Client: The target is a DUF302 domain-containing protein from Pseudomonadota: MKMVRVLFAGAVAILWAGAASADVVSAKAKGSYGEVKDSVVLAIQAKGFKIDYTAHIGNMLERTGKDVGSTKRVFGNAEALQFCSAVVSRKMMEDKASNIAYCPYVIALYTLPDDPKTVYVVYRRGLPDVDALLAGIVKEALQ

My starting minibinder has 63 residues: SEERKKKMKKFFEKHLKKFQDYLANGDFSPSSLGYFDPEDGMTPEDYVKYLIRWIERKLAELQ

Here is the predicted structure of the unmutated complex.
């Protein structure tokens, strides 16, 4: 029986963008830390979201470094803004109660010590509706 | 940078105008404001007034 050469134009779906499946989305802007932070805060608050807590992560690392035996300065400034959406969060938890683990939403900002005029704005991917919401906030704040 | 400050001012003034119009028109609907958490007893109108003051303060700091 002769071997058949078959060039099947089947989609060999190359699925491997997933190998770099970073769970962190990162954007950046040139400017002072305070100015970029205020723009992100406005973008959050203008959607009707209350920022429930601001974690002062950079200050915490500086305050605790000696006690844990580390001398590396990680950040110039670093904070995480924590907020929820009454509509999106409620819908997620009504769908599946364990989705409470995705709340509050977090957008973090930081600078590196040697480049204080580049501000990074970052968040974790989770659920599609939350990801779309956070992407929209960051896009509006940084345009 | 001066370009960042200019973009920030424009962004803040756009939102200031929007919330001033909502206040003047009595438009506090969820379609306009989104939903907010009333945990502090804040009404939709109180929230708009808070945002206007907050934006005005930030704009003054840019001057």
């Amino acid at each position: 029986m002769k071997m058949v050469r078959v060039l099947f134009a089947g989609a060999v779906a190359i699925l491997w963008a997933g190998a770099a499946s970073a769970d962190v989305v990162s954007a950046k802007a040139k400017g002072s830390y305070g100015e970029v932070k205020d723009s992100v805060v406005l973008a959050i608050q203008a959607k009707g979201f209350k920022i429930d807590y601001t974690a002062h992560i950079g200050n915490m690392l500086e305050r605790t470094g000696k006690d844990v035996g580390s001398t590396k300065r990680v950040f110039g400034n670093a904070e995480a803004l924590q907020f929820c959406s009454a509509v999106v969060s409620r819908k997620m938890m009504e769908d599946k109660a364990s989705n409470i683990a995705y709340c509050p939403y977090v957008i973090a900002l930081y600078t590196l010590p040697d480049d204080p005029k580049t501000v990074y704005v970052v968040y974790r991917r989770g659920l599609p509706d939350v990801d779309a919401l956070l992407a929209g906030i960051v896009k509006e704040a940084l345009q | 940078s001066e370009e960042r400050k200019k973009k920030m001012k424009k962004f803040f003034e756009k939102h200031l105008k929007k919330f001033q119009d909502y206040l003047a028109n009595g438009d506090f609907s969820p379609s306009s404001l989104g939903y907010f958490d009333p945990e502090d007893g804040m009404t939709p109108e109180d929230y708009v007034k808070y945002l206007i003051r907050w934006i005005e303060r930030k704009l003054a700091e840019l001057q």

Where do they meet?

Consultant: The binder's two helices lie against the target's helical stretch from E35 to K47, with the first also reaching E140 and A141. The binder's connecting loop sits near the target's K50 and A86. Every structure and binding outcome here is computed, not measured.

Client: The first design is K5R+Y35H. K5 forms a salt bridge with the target's E35, and Y35, in the loop, rests against its A86 and V87. Does this make a better binder?

Consultant: Yes, a better one is predicted, and it becomes the baseline. R5 keeps the salt bridge. H35 lies against the target's K47, F49 and S85, hydrogen-bonding to S85 and, backbone to backbone, to K47. The smaller, polar ring probably seats the loop better, though neither change is tested alone.

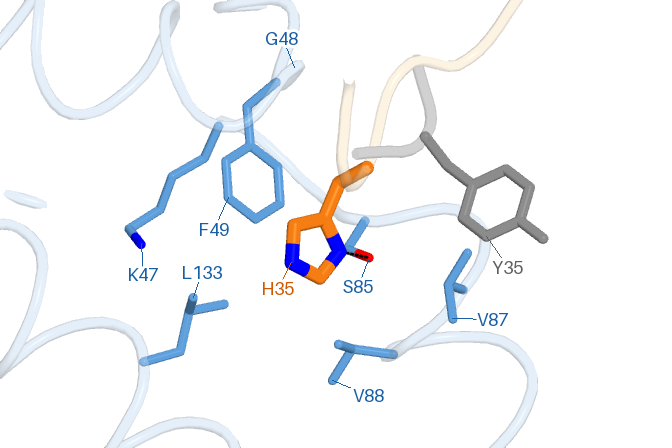
Y35H near target K47, F49 and S85, with the old side chain gray, the new one orange and target residues blue. The close-ups each come from a single predicted structure, whose polar contacts are dashed; the text goes by what most predictions agree on, which may be fewer bonds.

Client: Evaluate H15Q+L62F. H15, in the first helix, touches the target's L42 and A46 and hydrogen-bonds to its E140. L62, near the binder's end, touches target E35.

Consultant: Predicted affinity decreases. Q15 keeps only L42, and F62 finds no lasting contact. Histidine may suit this spot because its ring can cover nonpolar surface while donating a hydrogen bond to the acid.

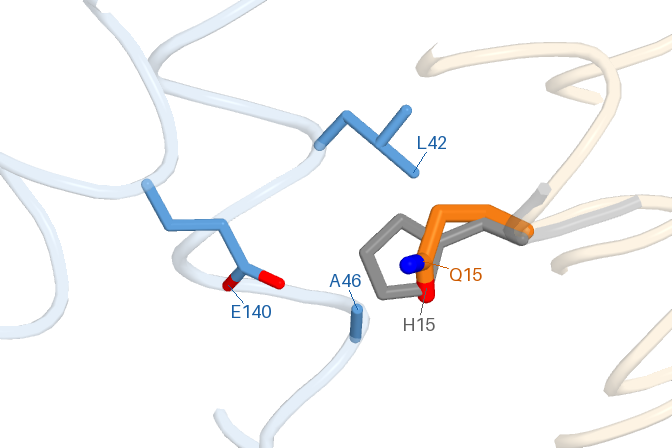
H15Q with target L42, A46 and E140.

Client: How does L51R+L62A affect recognition? L51, in the second helix, lies against the target's Q45, and L62 against its E35.

Consultant: Recognition suffers greatly in the model. R51 still meets Q45 and bonds to the target's F49 backbone, but the binder's Y47 and Y50 lose hydrogen bonds to F49 and Q45 respectively. A62 loses E35. Arginine may be disturbing its neighbours.

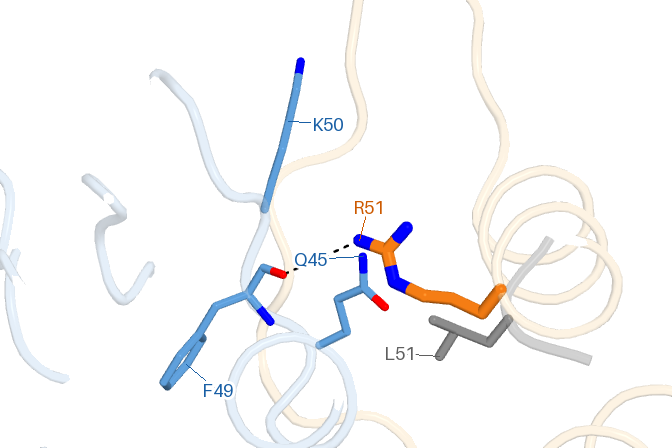
L51R with target Q45, F49 and K50.

Client: Does M8L+W54V show enhanced affinity over the baseline? M8 touches the target's E35, and W54 covers its D38, V41 and L42.

Consultant: No, predicted affinity is greatly diminished. L8 adds the target's D38 and S39, but V54 makes no lasting contact. The likeliest cause is that valine is too small to cover the patch beneath tryptophan's broad ring.

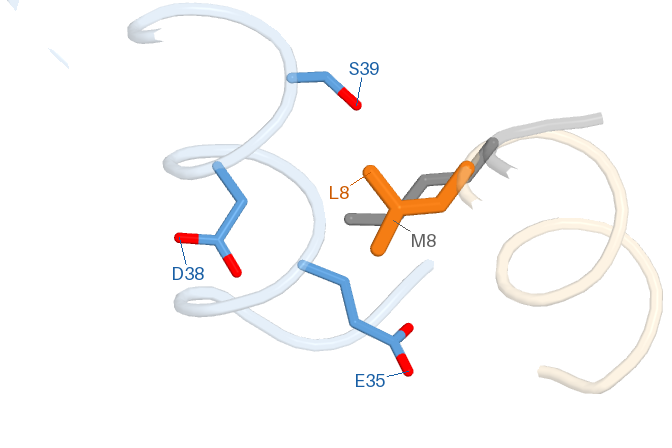
M8L with target E35, D38 and S39.

Client: K18 grazes the target's A46, and F36, in the loop, shares a backbone hydrogen bond with its G48. Does K18Y+F36W make a better binder?

Consultant: No, a much worse one is predicted. Neither new residue holds on to the target. Since the lost bond belongs to the backbone, the side chain at binder position 36 may matter by shaping the loop.

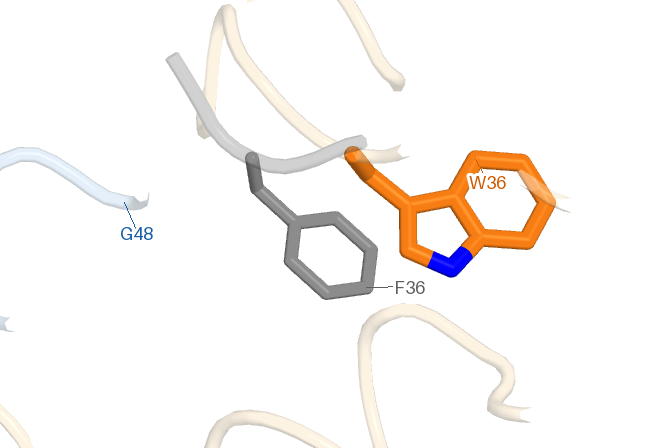
F36W with target G48.

Client: What does F19M+H35F do to affinity? F19 rests on the target's A46, while H35 engages its K47, F49 and S85.

Consultant: Computed affinity falls. M19 only brushes A46, and F35 only brushes the target's G48 and A86. Phenylalanine's ring cannot make histidine's hydrogen bond to S85, and the backbone bond to K47 goes too, so the loop is probably less well anchored.

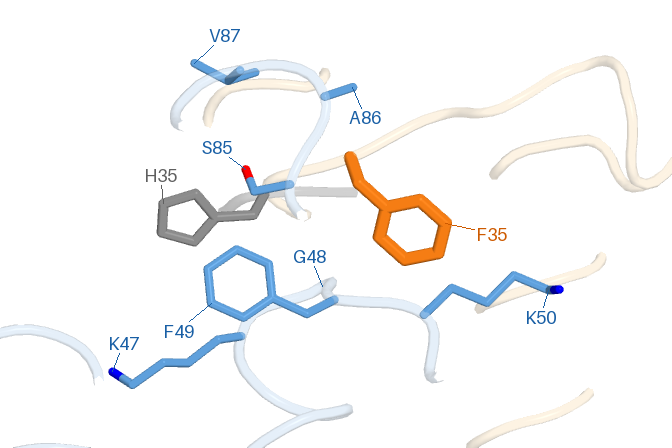
H35F with target K47, G48, F49, S85 and A86.

Client: Help me understand F36Y+L51N. F36 has that backbone bond to the target's G48, and L51 touches its Q45.

Consultant: Predicted recognition suffers. Y36 loses the bond and just skims target A86. N51 hydrogen-bonds to Q45, but the binder's Y50 stops doing so, and its F19 leaves target A46. A polar partner for Q45 seems a poor exchange for nonpolar contact, although either change could be responsible.

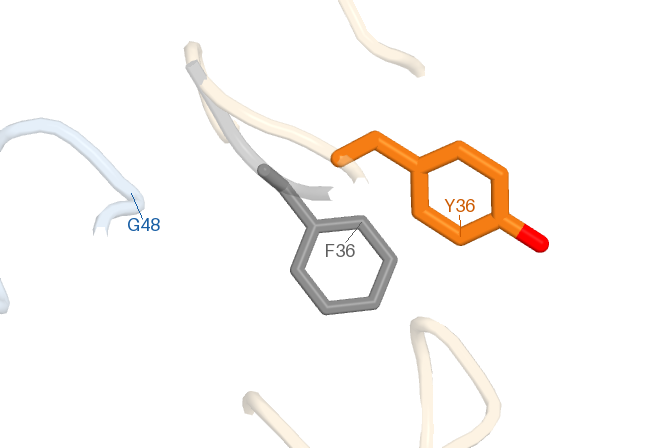
F36Y with target G48.

Client: Is affinity enhanced with H35N+L62N? H35 meets the target's K47, F49 and S85, and L62 its E35.

Consultant: No, it is predicted to be diminished. N35 preserves the hydrogen bonds to K47 and S85 and still touches F49, while N62 scarcely reaches E35. The cost could lie in losing histidine's ring or leucine's bulk; the contacts don't settle which.

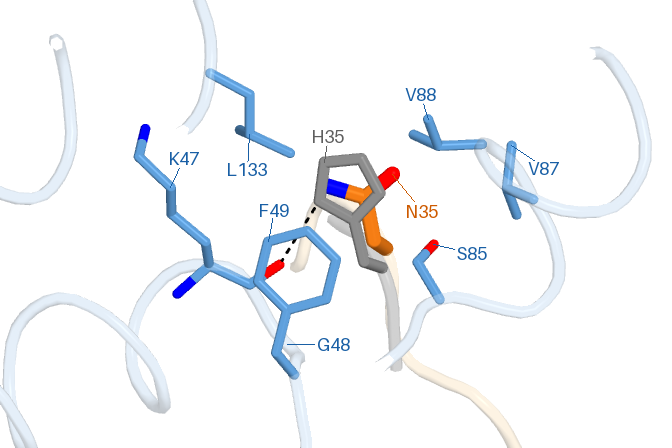
H35N with target K47, F49 and S85.

Client: Would F36L+L51Y give a better binder? The old residues meet the target's G48 and Q45 respectively.

Consultant: No, the model makes it far worse. L36 loses the G48 bond. Y51 stays against Q45, but the binder's Y47 loses its hold on the target's Q45, G48 and F49. A bulky ring at position 51 may displace that neighbour, or the altered loop may.

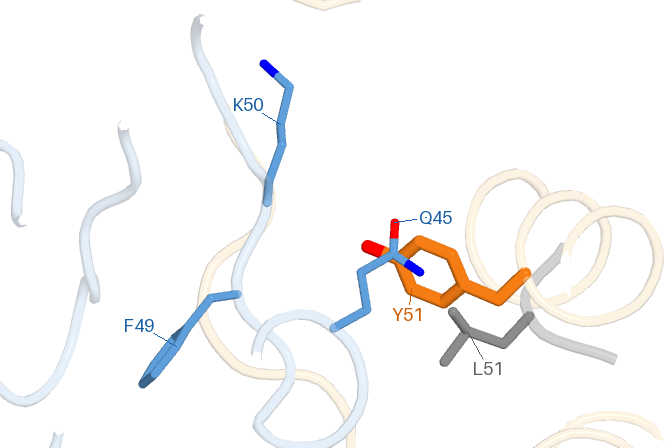
L51Y with target Q45, F49 and K50.

Client: Evaluate F19Y+E61L. F19 lies on the target's A46, and E61, late in the second helix, sits near the like charge of its D38.

Consultant: Predicted affinity decreases. L61 removes the like charge but contacts nothing consistently, and Y19 only grazes the target's Q45 and A46. The binder's F11 also loses target A141, and its Y47 loses Q45 and G48. These losses may outweigh any relief from repulsion.

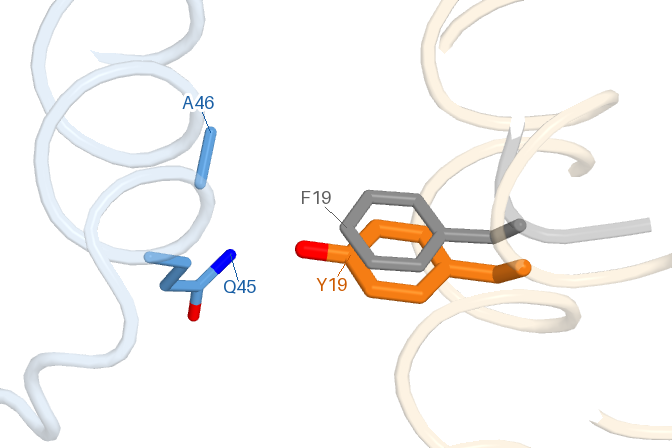
F19Y with target Q45 and A46.

Client: How is recognition with F36Y+L62Q? F36 bonds to the target's G48 backbone, and L62 leans on its E35.

Consultant: It is modelled as poorer. Y36 merely brushes G48, Q62 leaves E35, and the binder's E39 comes near the like-charged target D52. Every replacement for F36 so far loses the backbone bond, suggesting that phenylalanine fits this loop particularly well.

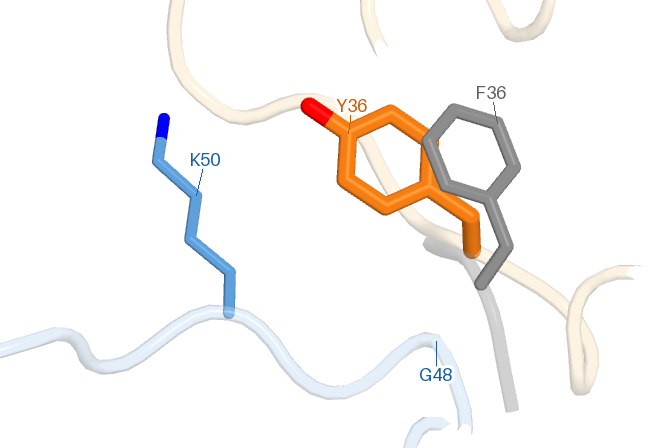
F36Y with target G48 and K50.

Client: Does F11M+L51V enhance affinity? F11, in the first helix, sits among the target's S39, L42, A43, E140 and A141, and L51 meets its Q45.

Consultant: No, predicted affinity is comparable, so the baseline stays. M11 keeps those contacts except A141, and V51 hardly reaches Q45. The binder's Y50 and L62 lose their contacts, but its K14 gains a salt bridge to target E140, which may compensate. Flexible, nonpolar methionine seems a reasonable substitute for the ring.

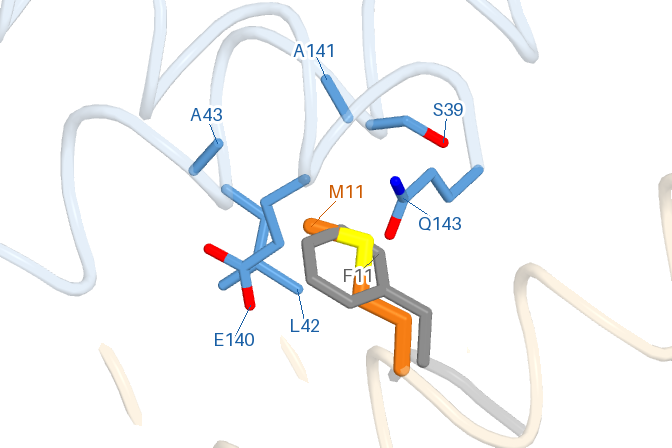
F11M with target S39, L42, A43, E140 and A141.

Client: F12 lies against the target's D38, S39 and L42, and K58, in the second helix, forms a salt bridge with that D38. Does F12Y+K58Y make a better binder?

Consultant: No, a far worse one is predicted. The model cannot place it on the target with confidence, so there are no reliable contacts to read. Losing the charge pair or crowding the interface with tyrosines are possibilities only.

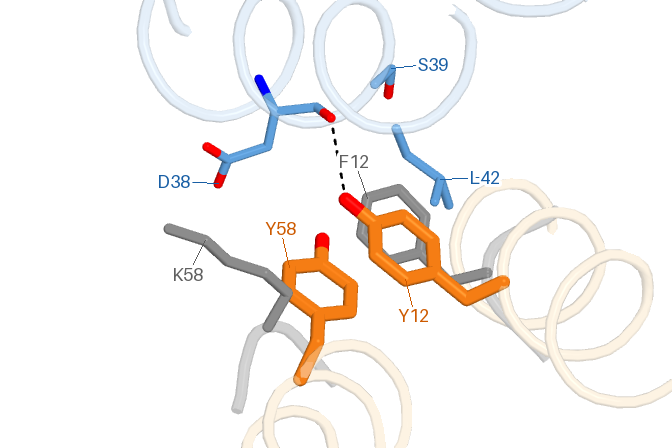
F12Y+K58Y with target D38, S39 and L42.

Client: Evaluate F12H+D40S. F12 touches the target's D38, S39 and L42, and D40, in the loop, pairs with its K50.

Consultant: There is no discernible effect on predicted affinity, and neither change is kept. H12 retains only L42, and S40 loses the salt bridge. Those lost contacts appear dispensable here, perhaps because a ring still covers L42.

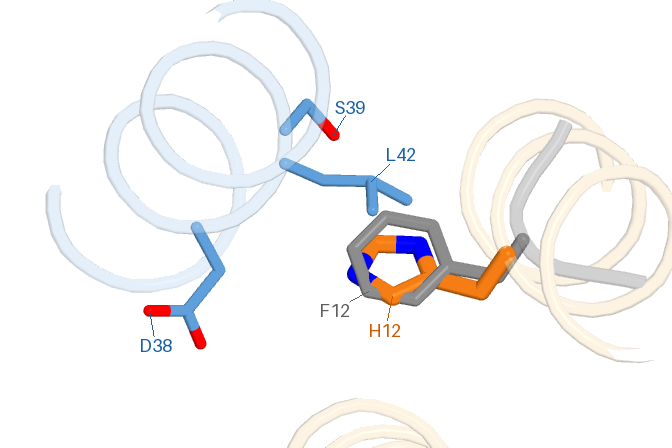
F12H with target D38, S39 and L42.

Client: What happens to recognition with K18M+Y50Q? K18 skims the target's A46, and Y50, in the second helix, hydrogen-bonds to its Q45.

Consultant: It suffers badly in the prediction. M18 still skims A46, but Q50 loses Q45. The binder's Y47 and H15 also lose their bonds to target Q45 and E140, despite some new contacts elsewhere. Glutamine may lack the reach and rigidity that tyrosine supplies.

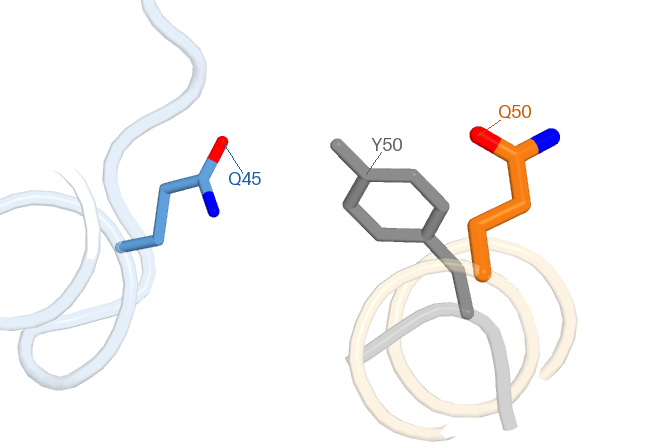
Y50Q with target Q45.

Client: Does R4V+H35Y beat the baseline's affinity? R4, early in the first helix, hydrogen-bonds to the backbone of the target's A141, L142 and Q143. H35 engages its K47, F49 and S85.

Consultant: No, computed affinity is much lower. V4 just grazes target K30, and Y35 returns to target A86 without histidine's bonds. Valine's side chain cannot donate hydrogen bonds, so the binder probably loses an anchor at each site.

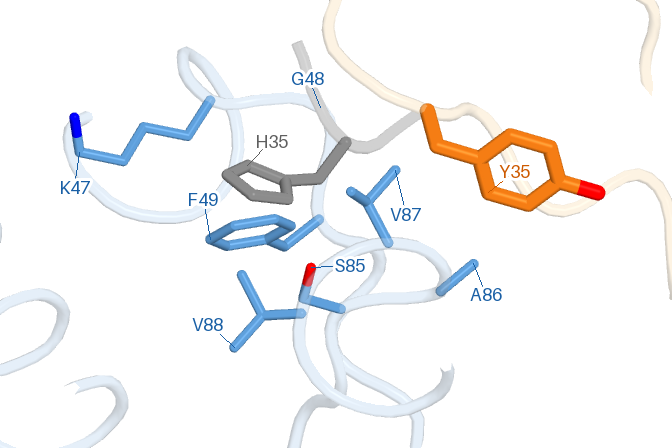
H35Y with target K47, F49, S85 and A86.

Client: Does S1D+L51M make a better binder? S1 has no lasting target contact, and L51 touches the target's Q45.

Consultant: Yes, according to the prediction, and it becomes the baseline. M51 reaches the target's A46 as well as Q45. The binder's R4 trades a backbone bond to target A141 for one to K30, and its Y47 trades F49 for G48. Methionine's flexible chain plausibly fits this surface better. D1 stays off the target, but an acid can stabilise the start of a helix, so it may contribute.

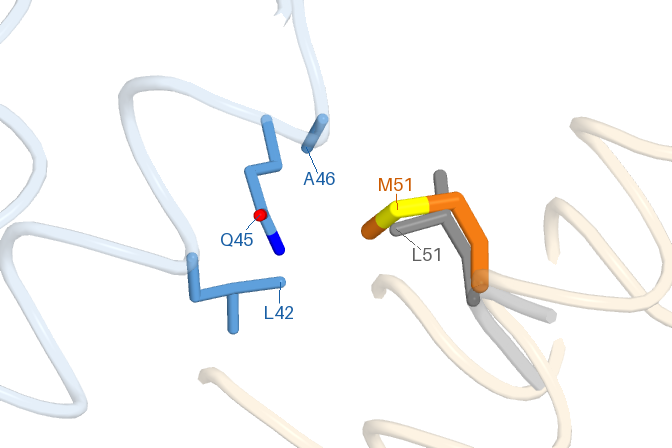
L51M with target L42, Q45 and A46.

Client: Evaluate F19Y+D37T. F19 rests on the target's A46, and D37, in the loop, on its A86.

Consultant: Predicted affinity shows no discernible shift, so the baseline stands. Y19 hydrogen-bonds to the A46 backbone and T37 keeps A86, while the binder's D40 and Y47 lose a contact with target K50 and a bond to G48 respectively. Gains and losses may cancel.

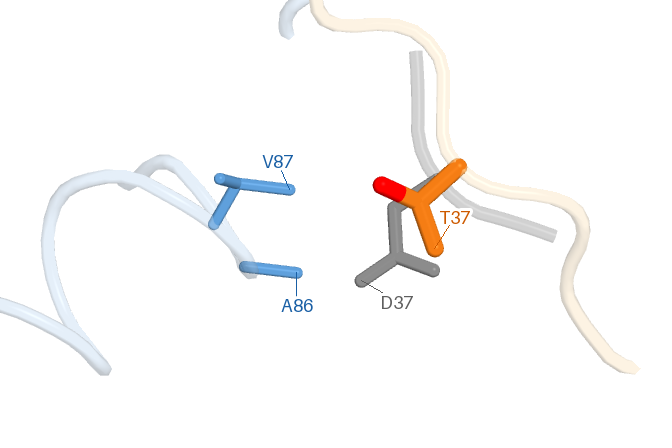
D37T with target A86 and V87.

Client: Which design is best overall?

Consultant: The one carrying S1D+K5R+Y35H+L51M, predicted to bind far better than the start, with a confidently modelled interface: DEERRKKMKKFFEKHLKKFQDYLANGDFSPSSLGHFDPEDGMTPEDYVKYMIRWIERKLAELQ

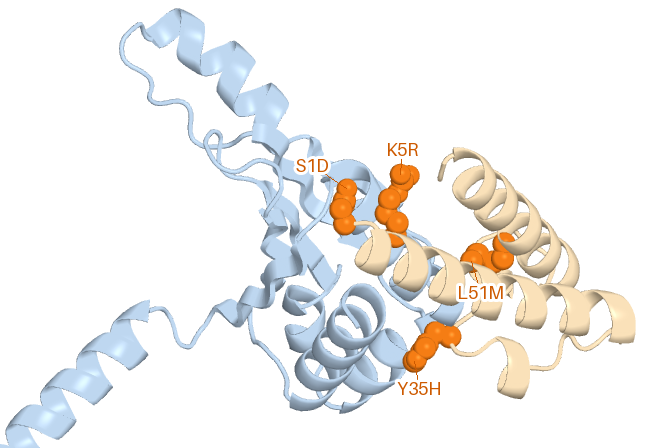
The final complex, target pale blue and binder pale orange, with side chains that differ from the start as orange spheres.

Client: What does this target want from a binder?

Consultant: The predictions favor nonpolar cover around the target's L42, supplied by the binder's F11, F12, W54 and I55, with H15 also bonding to target E140. Methionine at 11 and histidine at 12 appear tolerable. Positive side chains at binder positions 4, 5 and 58 complement the target's E35 and D38.

Around the target's Q45 to F49, they favor the binder's Y47 and Y50 for hydrogen bonds, flexible nonpolar methionine at 51, and H35 followed by F36 in the loop. Leucine is also preferred at 62.

They argue against shrinking the binder's W54, replacing its R4, F36 or Y50, putting arginine, asparagine or tyrosine at 51, or combining tyrosines at 12 and 58. Because the changes come in pairs, each single-position preference remains an inference.